Researcher: The target is DivK, a bacterial two-component cell cycle response regulator: MKKILVAEDDELNRMVIKEMLALIVPNVNIEIVDNGLEAYLKLKENSYDLILTDIDMPKLDGRELLKKVKGELHLNIPIICVTAFAVTGDKERLLLEGFDDYLSKPIDMNKLGEVIRKFLGENID

The starting binder is this nanobody: QVQLQESGGGLVQAGGSLRLSCAASEHTSGDLLRGWFRQAPGKEREFVAAITVSTDDAYYADSVKGRFTISRDNAKRTQYLQMSSLKPEDTAVYYCAAIVLIPSRGGIRFKIYWGQGTQVTVSS

Folding the sequences together gives this model.
């Protein structure tokens, strides 16, 4: 069973993304944490197939989490940035920093589904 | 467009209980979550509780967990917040919310419909 880790500090956004994911990929295990430090601790103890992370989070932000995933833990797990900005240039910079893809807020359910299928494959519905 | 109307606010002694109700003017397709938020004077609006429409799973802010219970009655288009063990810190305007998935250009996004608010005052 595929497993997605979500790090999102806003409680409403956590609930919305959880419910969207349940509709898109009902057979995928979804684990949600409210900051980057908890995400890092989960990654040290558990296996995941995809990471969705906000950039601005308390305790450990999304860029710091990226560095820990790729540089410290040496995990080859896709890590997707969720960002409030959709300004030209920001998306390209996030990819250059090492994120595998991005999603803009407010999250579009169709775009979320596209990203999930891109990294987890087609038949996970 | 759905309209939400809260009721049940008022003055209550610390340690007391109060039940808020929120009636929706119509059913909405794409209904995802029903929630309660609050705003104390001079503070930002903050999350209190939410319940999923599909499974009735409840979520609570840490500050109210164990004291507040969210529920809903779909037939009456009404959601409820049962508040107990109230503290002066719970004094705020309480807003109900409906979080709904709506079509937008090129996708599906969520929108929040807000009620007008009801005052809850907890005296010591």
């Amino acid at each position: 069973m595929k497993k997605i880790l979500v790090a999102e500090d806003d409680e409403l956004n956590r609930m919305v993304i959880k419910e969207m994911l349940a509709l898109i990929v009902p057979n995928v295990n979804i684990e949600i944490v409210d900051n980057g430090l908890e995400a890092y601790l989960k990654l040290k103890e558990n296996s995941y197939d995809l990471i969705l992370t906000d950039i601005d989070m308390p305790k450990l932000d999304g860029r710091e989490l990226l560095k820990k995933v790729k540089g410290e833990l040496h995990l080859n797990i896709p890590i997707i940035c969720v960002t409030a900005f959709a300004v030209t240039g920001d998306k390209e910079r996030l990819l250059l920093e090492g994120f595998d893809d991005y999603l803009s807020k407010p999250i579009d359910m169709n775009k979320l589904g596209e990203v999930i299928r891109k990294f987890l494959g087609e038949n996970i519905d | 467009q759905v309209q939400l109307q809260e009721s049940g606010g008022g003055l209550v002694q610390a340690g007391g209980s109060l039940r808020l109700s929120c009636a929706a003017s119509e059913h909405t397709s794409g209904d995802l979550l029903r929630g309660w938020f609050r705003q104390a004077p001079g503070k930002e609006r903050e999350f209190v509780a939410a319940i999923t429409v599909s499974t009735d799973d409840a979520y609570y802010a840490d500050s109210v967990k164990g004291r507040f219970t969210i529920s809903r009655d779909n037939a009456k288009r009404t959601q409820y917040l049962q508040m107990s063990s109230l503290k002066p810190e719970d004094t705020a305007v309480y807003y109900c919310a409906a979080i709904v998935l709506i079509p937008s250009r090129g996708g599906i996004r969520f929108k929040i419909y807000w009620g007008q608010g009801t005052q809850v005052t907890v005296s010591s």

How does it sit?

Modeller: All structures and outcomes here are predictions, with no experiment behind them. Numbering runs sequentially along each chain, not by an antibody scheme. The binder's CDR1, CDR2 and framework Phe47 cover a target helix bearing Glu11, Met15, Val16 and Glu19. CDR3 reaches the target's Leu12 and Val16, and makes backbone hydrogen bonds to its Asp108 and Met109.

Researcher: The first step changes leucine 32 to phenylalanine and leucine 33 to valine in CDR1. Leu32 rests on the target's Val16 and Glu19, Leu33 on its Met15 and Val16. Should that raise or lower binding?

Modeller: Lower it, most likely, so the starting design remains the baseline. No reliable pose emerges. Either new shape could fit the helix poorly, and the pair doesn't tell us which.

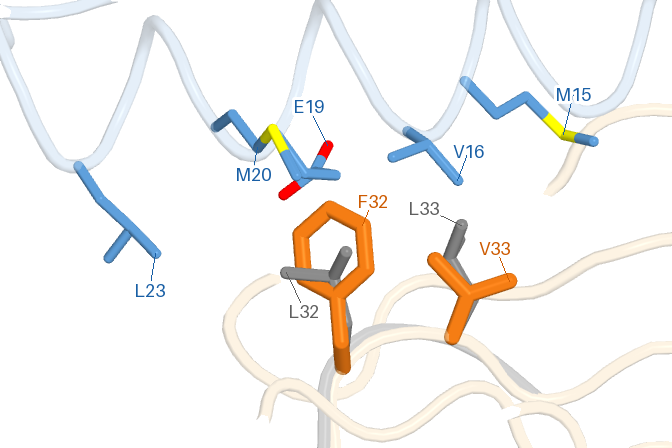
Leucine 32 to phenylalanine and leucine 33 to valine, overlaid on the earlier pose near the target's Met15, Val16 and Glu19, with old side chains gray, new ones orange and target residues blue. These views use one predicted model apiece and draw its polar contacts as dashes; a bond that most other predictions lack is treated as absent in the text.

Researcher: In CDR3, Ile108 bonds through its backbone to the target's Asp108 and Met109, and leans on that methionine. What does isoleucine 108 to threonine do?

Modeller: Predicted binding weakens, and the edit is dropped. The binder's placement becomes uncertain, perhaps because the smaller, polar threonine supports this contact less well.

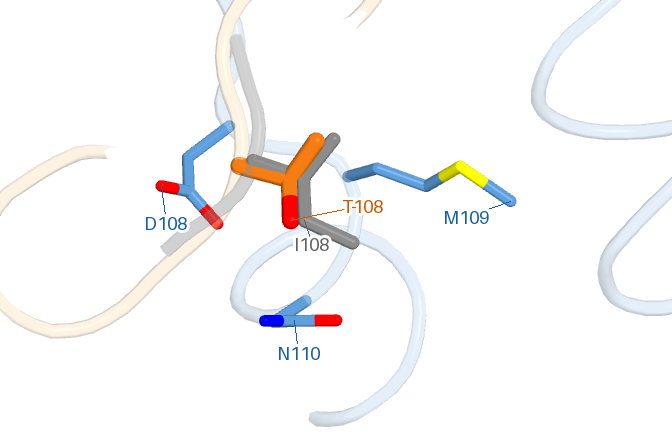
Isoleucine 108 to threonine beside the target's Asp108, Met109 and Asn110.

Researcher: Asp57 in CDR2 has no stable contact with the target. Would aspartate 57 to arginine hurt?

Modeller: No, it should help a great deal, and this becomes the baseline. Arg57 forms a salt bridge with the target's Glu19, while the binder's Tyr59 gains a hydrogen bond to Glu19 and contact with the target's Lys18. Replacing a negative charge with a long, positive side chain probably suits that glutamate enough to outweigh repulsion from Lys18.

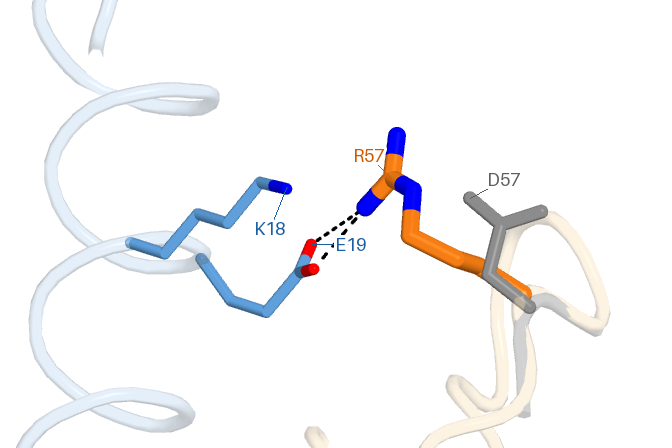
Aspartate 57 to arginine with the target's Lys18 and Glu19.

Researcher: On this baseline, the binder's Ile108 also touches the target's Asn110. For isoleucine 108 to threonine here, is it tighter, looser or the same?

Modeller: Looser, by prediction, so isoleucine stays. Threonine keeps the backbone bonds and Met109 contact but loses Asn110, and the binder's Tyr59 slips off the target's Lys18. Reduced packing may be the cost.

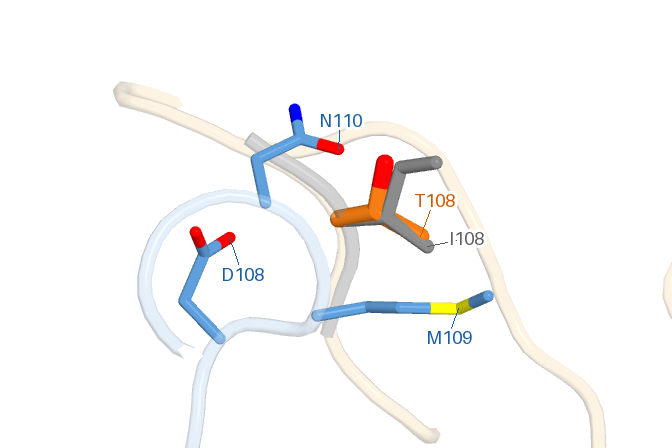
Isoleucine 108 to threonine near the target's Asp108, Met109 and Asn110.

Researcher: The binder's Leu33 lies against the target's Met15. Would leucine 33 to phenylalanine alone raise or lower binding?

Modeller: Most likely lower it sharply, and Leu33 stays. There is no dependable pose to inspect, but a rigid ring may be too bulky against this helix.

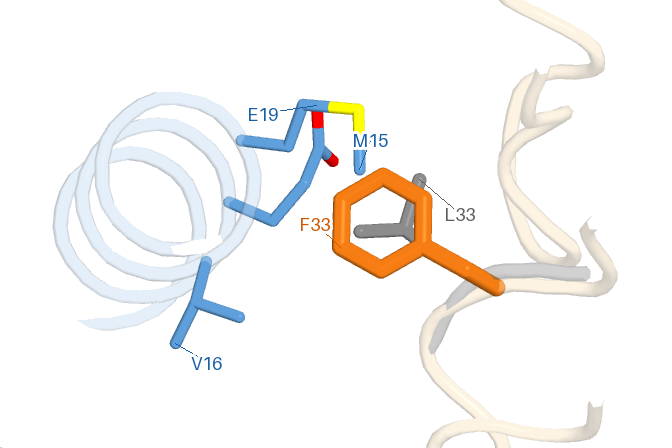
Leucine 33 to phenylalanine by the target's Met15, Val16 and Glu19.

Researcher: Tyr59 in CDR2 touches the target's Met15 and Lys18 and hydrogen-bonds to Glu19. What follows from tyrosine 59 to serine?

Modeller: Binding is expected to weaken, so we keep tyrosine. Serine still touches Met15 and bonds to the target's Glu11, but gives up Lys18 and Glu19. Elsewhere, the binder's Ser54 picks up Glu19 and Phe37 meets the target's Leu12, while its Phe47 leaves Met15 and its Arg109 leaves the target's Asp108. These rearrangements apparently can't replace the ring's reach and surface.

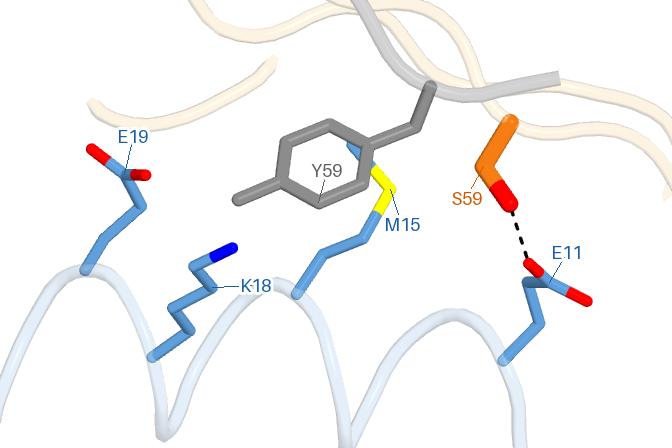
Tyrosine 59 to serine among the target's Glu11, Met15, Lys18 and Glu19.

Researcher: Would isoleucine 108 to alanine hurt, at the binder position that meets the target's Asp108, Met109 and Asn110?

Modeller: Yes, it's predicted to hurt badly, and the baseline stands. No convincing pose remains. Alanine can make the same backbone bonds in principle, so the side chain's bulk probably helps hold them in place.

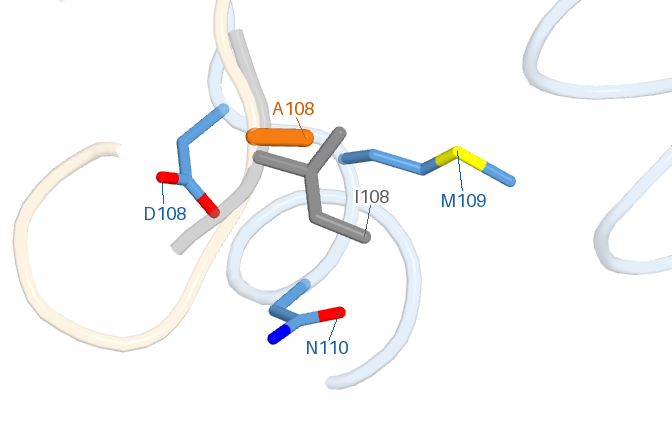
Isoleucine 108 to alanine alongside the target's Asp108, Met109 and Asn110.

Researcher: Gly107 in CDR3 only grazes the target's Asp108 and Asn110. What's the verdict on glycine 107 to histidine?

Modeller: About the same predicted binding, so it isn't adopted. Histidine lies against Asp108 and hydrogen-bonds to it, but a polar contact here may only repay the cost of displacing water.

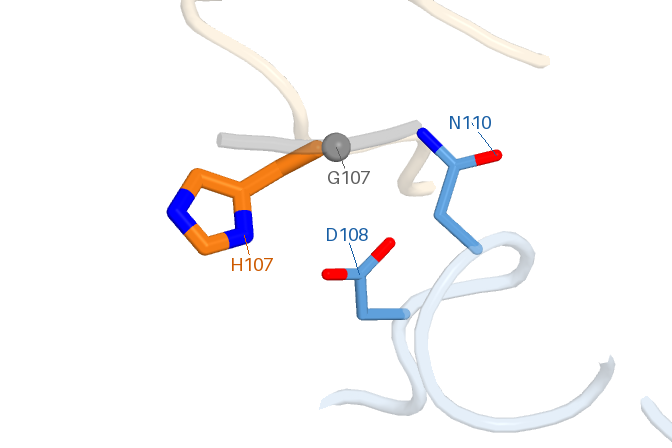
Glycine 107 to histidine with the target's Asp108 and Asn110.

Researcher: The binder's Leu32 sits on the target's Val16 and Glu19. Should leucine 32 to methionine raise or lower binding?

Modeller: Lower it greatly, most likely, and leucine stays. Methionine touches the same residues, so the contacts don't explain the drop. Leucine's particular shape may matter.

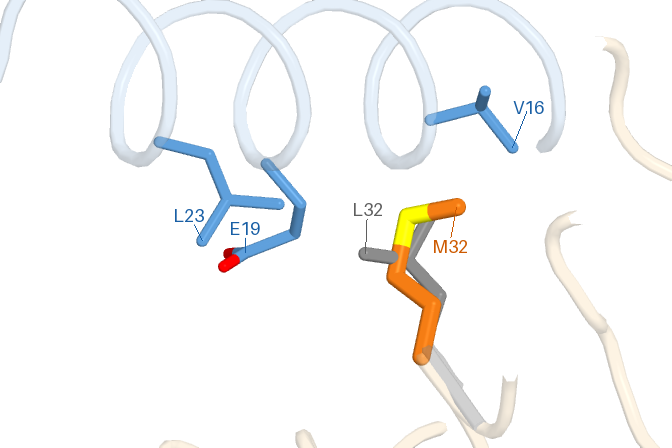
Leucine 32 to methionine near the target's Val16, Glu19 and Leu23.

Researcher: Take leucine 32 to isoleucine, at that same site, with isoleucine 99 to phenylalanine in CDR3, where Ile99 meets the target's Leu12. What's the consequence?

Modeller: Predicted binding becomes much weaker, and neither edit is kept. The pose is unresolved. Shifted branching at 32 or a ring at 99 could disturb the fit, but their effects can't be separated.

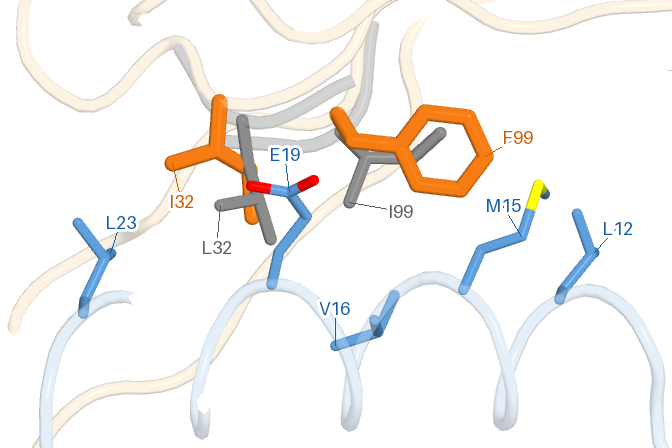
Leucine 32 to isoleucine and isoleucine 99 to phenylalanine by the target's Leu12, Val16 and Glu19.

Researcher: The binder's Arg57 pairs with the target's Glu19, and its Phe110 covers the target's Leu12 and Val16. Would arginine 57 to asparagine with phenylalanine 110 to tyrosine hurt?

Modeller: Yes, severely in the prediction, so both are discarded. Asn57 makes no lasting contact. Tyr110 keeps Val16 and bonds to the target's Asn13 but leaves Leu12, which the binder's Phe37 now touches. The lost salt bridge is a plausible cause, though tyrosine may contribute.

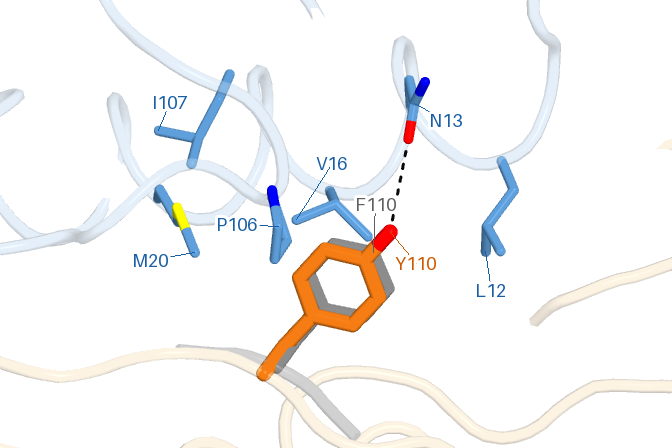
Phenylalanine 110 to tyrosine near the target's Leu12, Asn13 and Val16.

Researcher: In CDR3, Arg109 lies on the target's Asp108 and Ile112 on its Leu12. Is arginine 109 to isoleucine with isoleucine 112 to valine tighter, looser or the same?

Modeller: Tighter, as modelled, and both enter the baseline. Ile109 keeps Asp108 and adds the target's Pro106, while Val112 scarcely reaches Leu12. The binder's Leu33 gains the target's Glu19, and its Leu101 gains the target's Met109. Nonpolar packing on the proline may help, but neither edit can be credited alone.

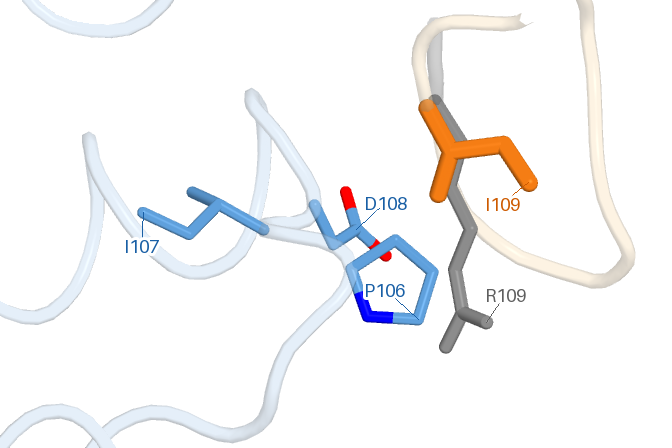
Arginine 109 to isoleucine beside the target's Pro106, Ile107 and Asp108.

Researcher: Thr52 in CDR2 presses on the target's Glu19. Would threonine 52 to alanine raise or lower binding?

Modeller: Raise it, most likely, and alanine is carried forward. It still touches Glu19, and the binder's Arg57 now lies against the target's Lys18. The smaller side chain may let CDR2 settle closer.

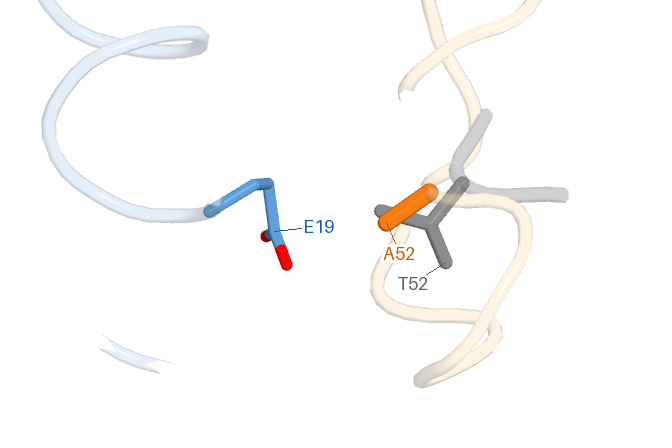
Threonine 52 to alanine next to the target's Glu19.

Researcher: The binder's Ile108 still meets the target's Asp108, Met109 and Asn110. What does isoleucine 108 to threonine do on this baseline?

Modeller: Predicted binding is essentially unchanged, and isoleucine stays. Threonine retains the backbone bonds and Met109 contact, and now hydrogen-bonds to Asn110 through both backbone and side chain. That may offset the lost packing, so an edit's cost can depend on its surroundings.

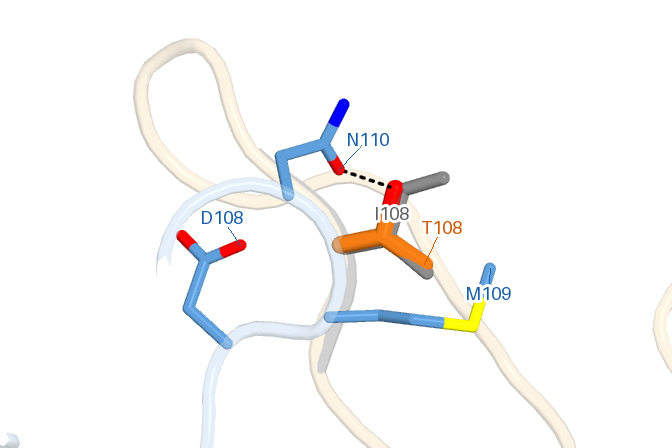
Isoleucine 108 to threonine with the target's Asp108, Met109 and Asn110.

Researcher: Lys111 in CDR3 has no consistent partner on the target. Would lysine 111 to glutamate hurt?

Modeller: No, it likely has no real effect, and it isn't kept. Glutamate finds no partner either, which probably explains why reversing the charge matters so little.

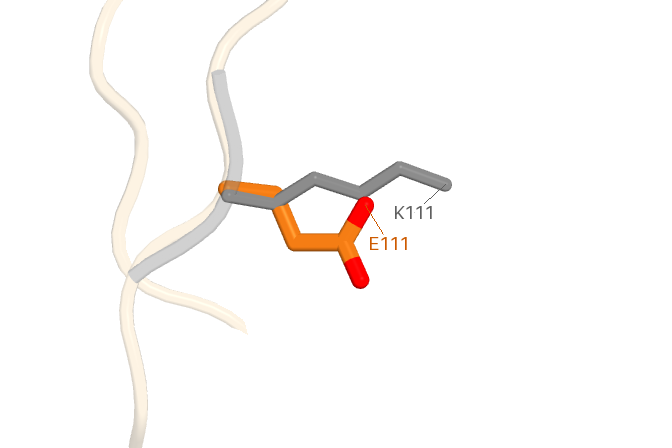
Lysine 111 to glutamate, with no target residue close enough to draw.

Researcher: Also in CDR3, Ser104 has no settled contact, and Gly107 brushes the target's Asp108 and Asn110. What's the verdict on serine 104 to arginine with glycine 107 to arginine?

Modeller: The same, roughly, in predicted binding, so the baseline holds. Arg104 engages nothing steadily, and Arg107 rests on Asp108 without a salt bridge. Positive charge seems to add little unless it pairs up.

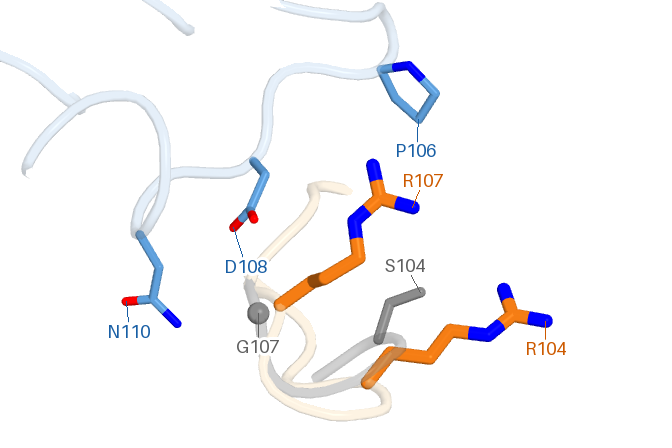
Serine 104 to arginine and glycine 107 to arginine near the target's Pro106, Asp108 and Asn110.

Researcher: Which design is best overall?

Modeller: The one combining aspartate 57 to arginine, arginine 109 to isoleucine, isoleucine 112 to valine and threonine 52 to alanine: QVQLQESGGGLVQAGGSLRLSCAASEHTSGDLLRGWFRQAPGKEREFVAAIAVSTDRAYYADSVKGRFTISRDNAKRTQYLQMSSLKPEDTAVYYCAAIVLIPSRGGIIFKVYWGQGTQVTVSS

It is predicted to bind far better than the starting design, with a confidently modelled interface.

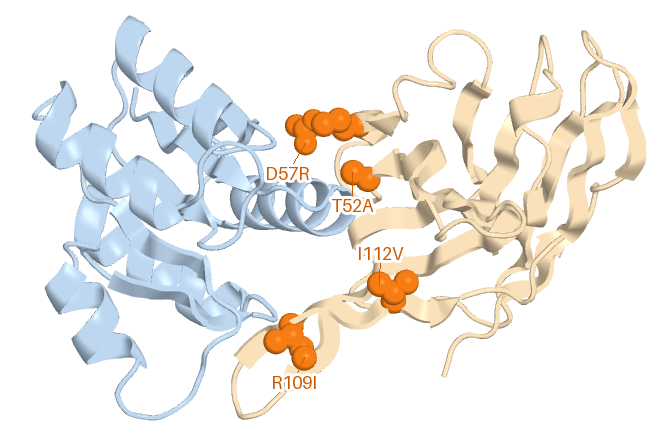
The final complex, with the target pale blue, the binder pale orange and side chains that differ from the start as orange spheres.

Researcher: What does this target want from a binder?

Modeller: The predictions favor nonpolar cover over the target's Leu12, Met15 and Val16, supplied by the binder's Leu32, Leu33, Phe47, Ala50, Ile99 and Phe110. The target's Glu19 suits a positive partner and hydrogen-bond donors, here Arg57, Tyr59 and Thr55, with a small residue at binder position 52.

Along the target's stretch from Pro106 to Asn110, they favor backbone bonding from binder position 108, with isoleucine the most dependable choice, flanked by nonpolar Leu101 and Ile109.

They argue against reshaping the CDR1 leucines, or shrinking the binder's Tyr59 to serine or Ile108 to alanine. The polar and charged edits tried at binder positions 104, 107 and 111 bring no predicted gain.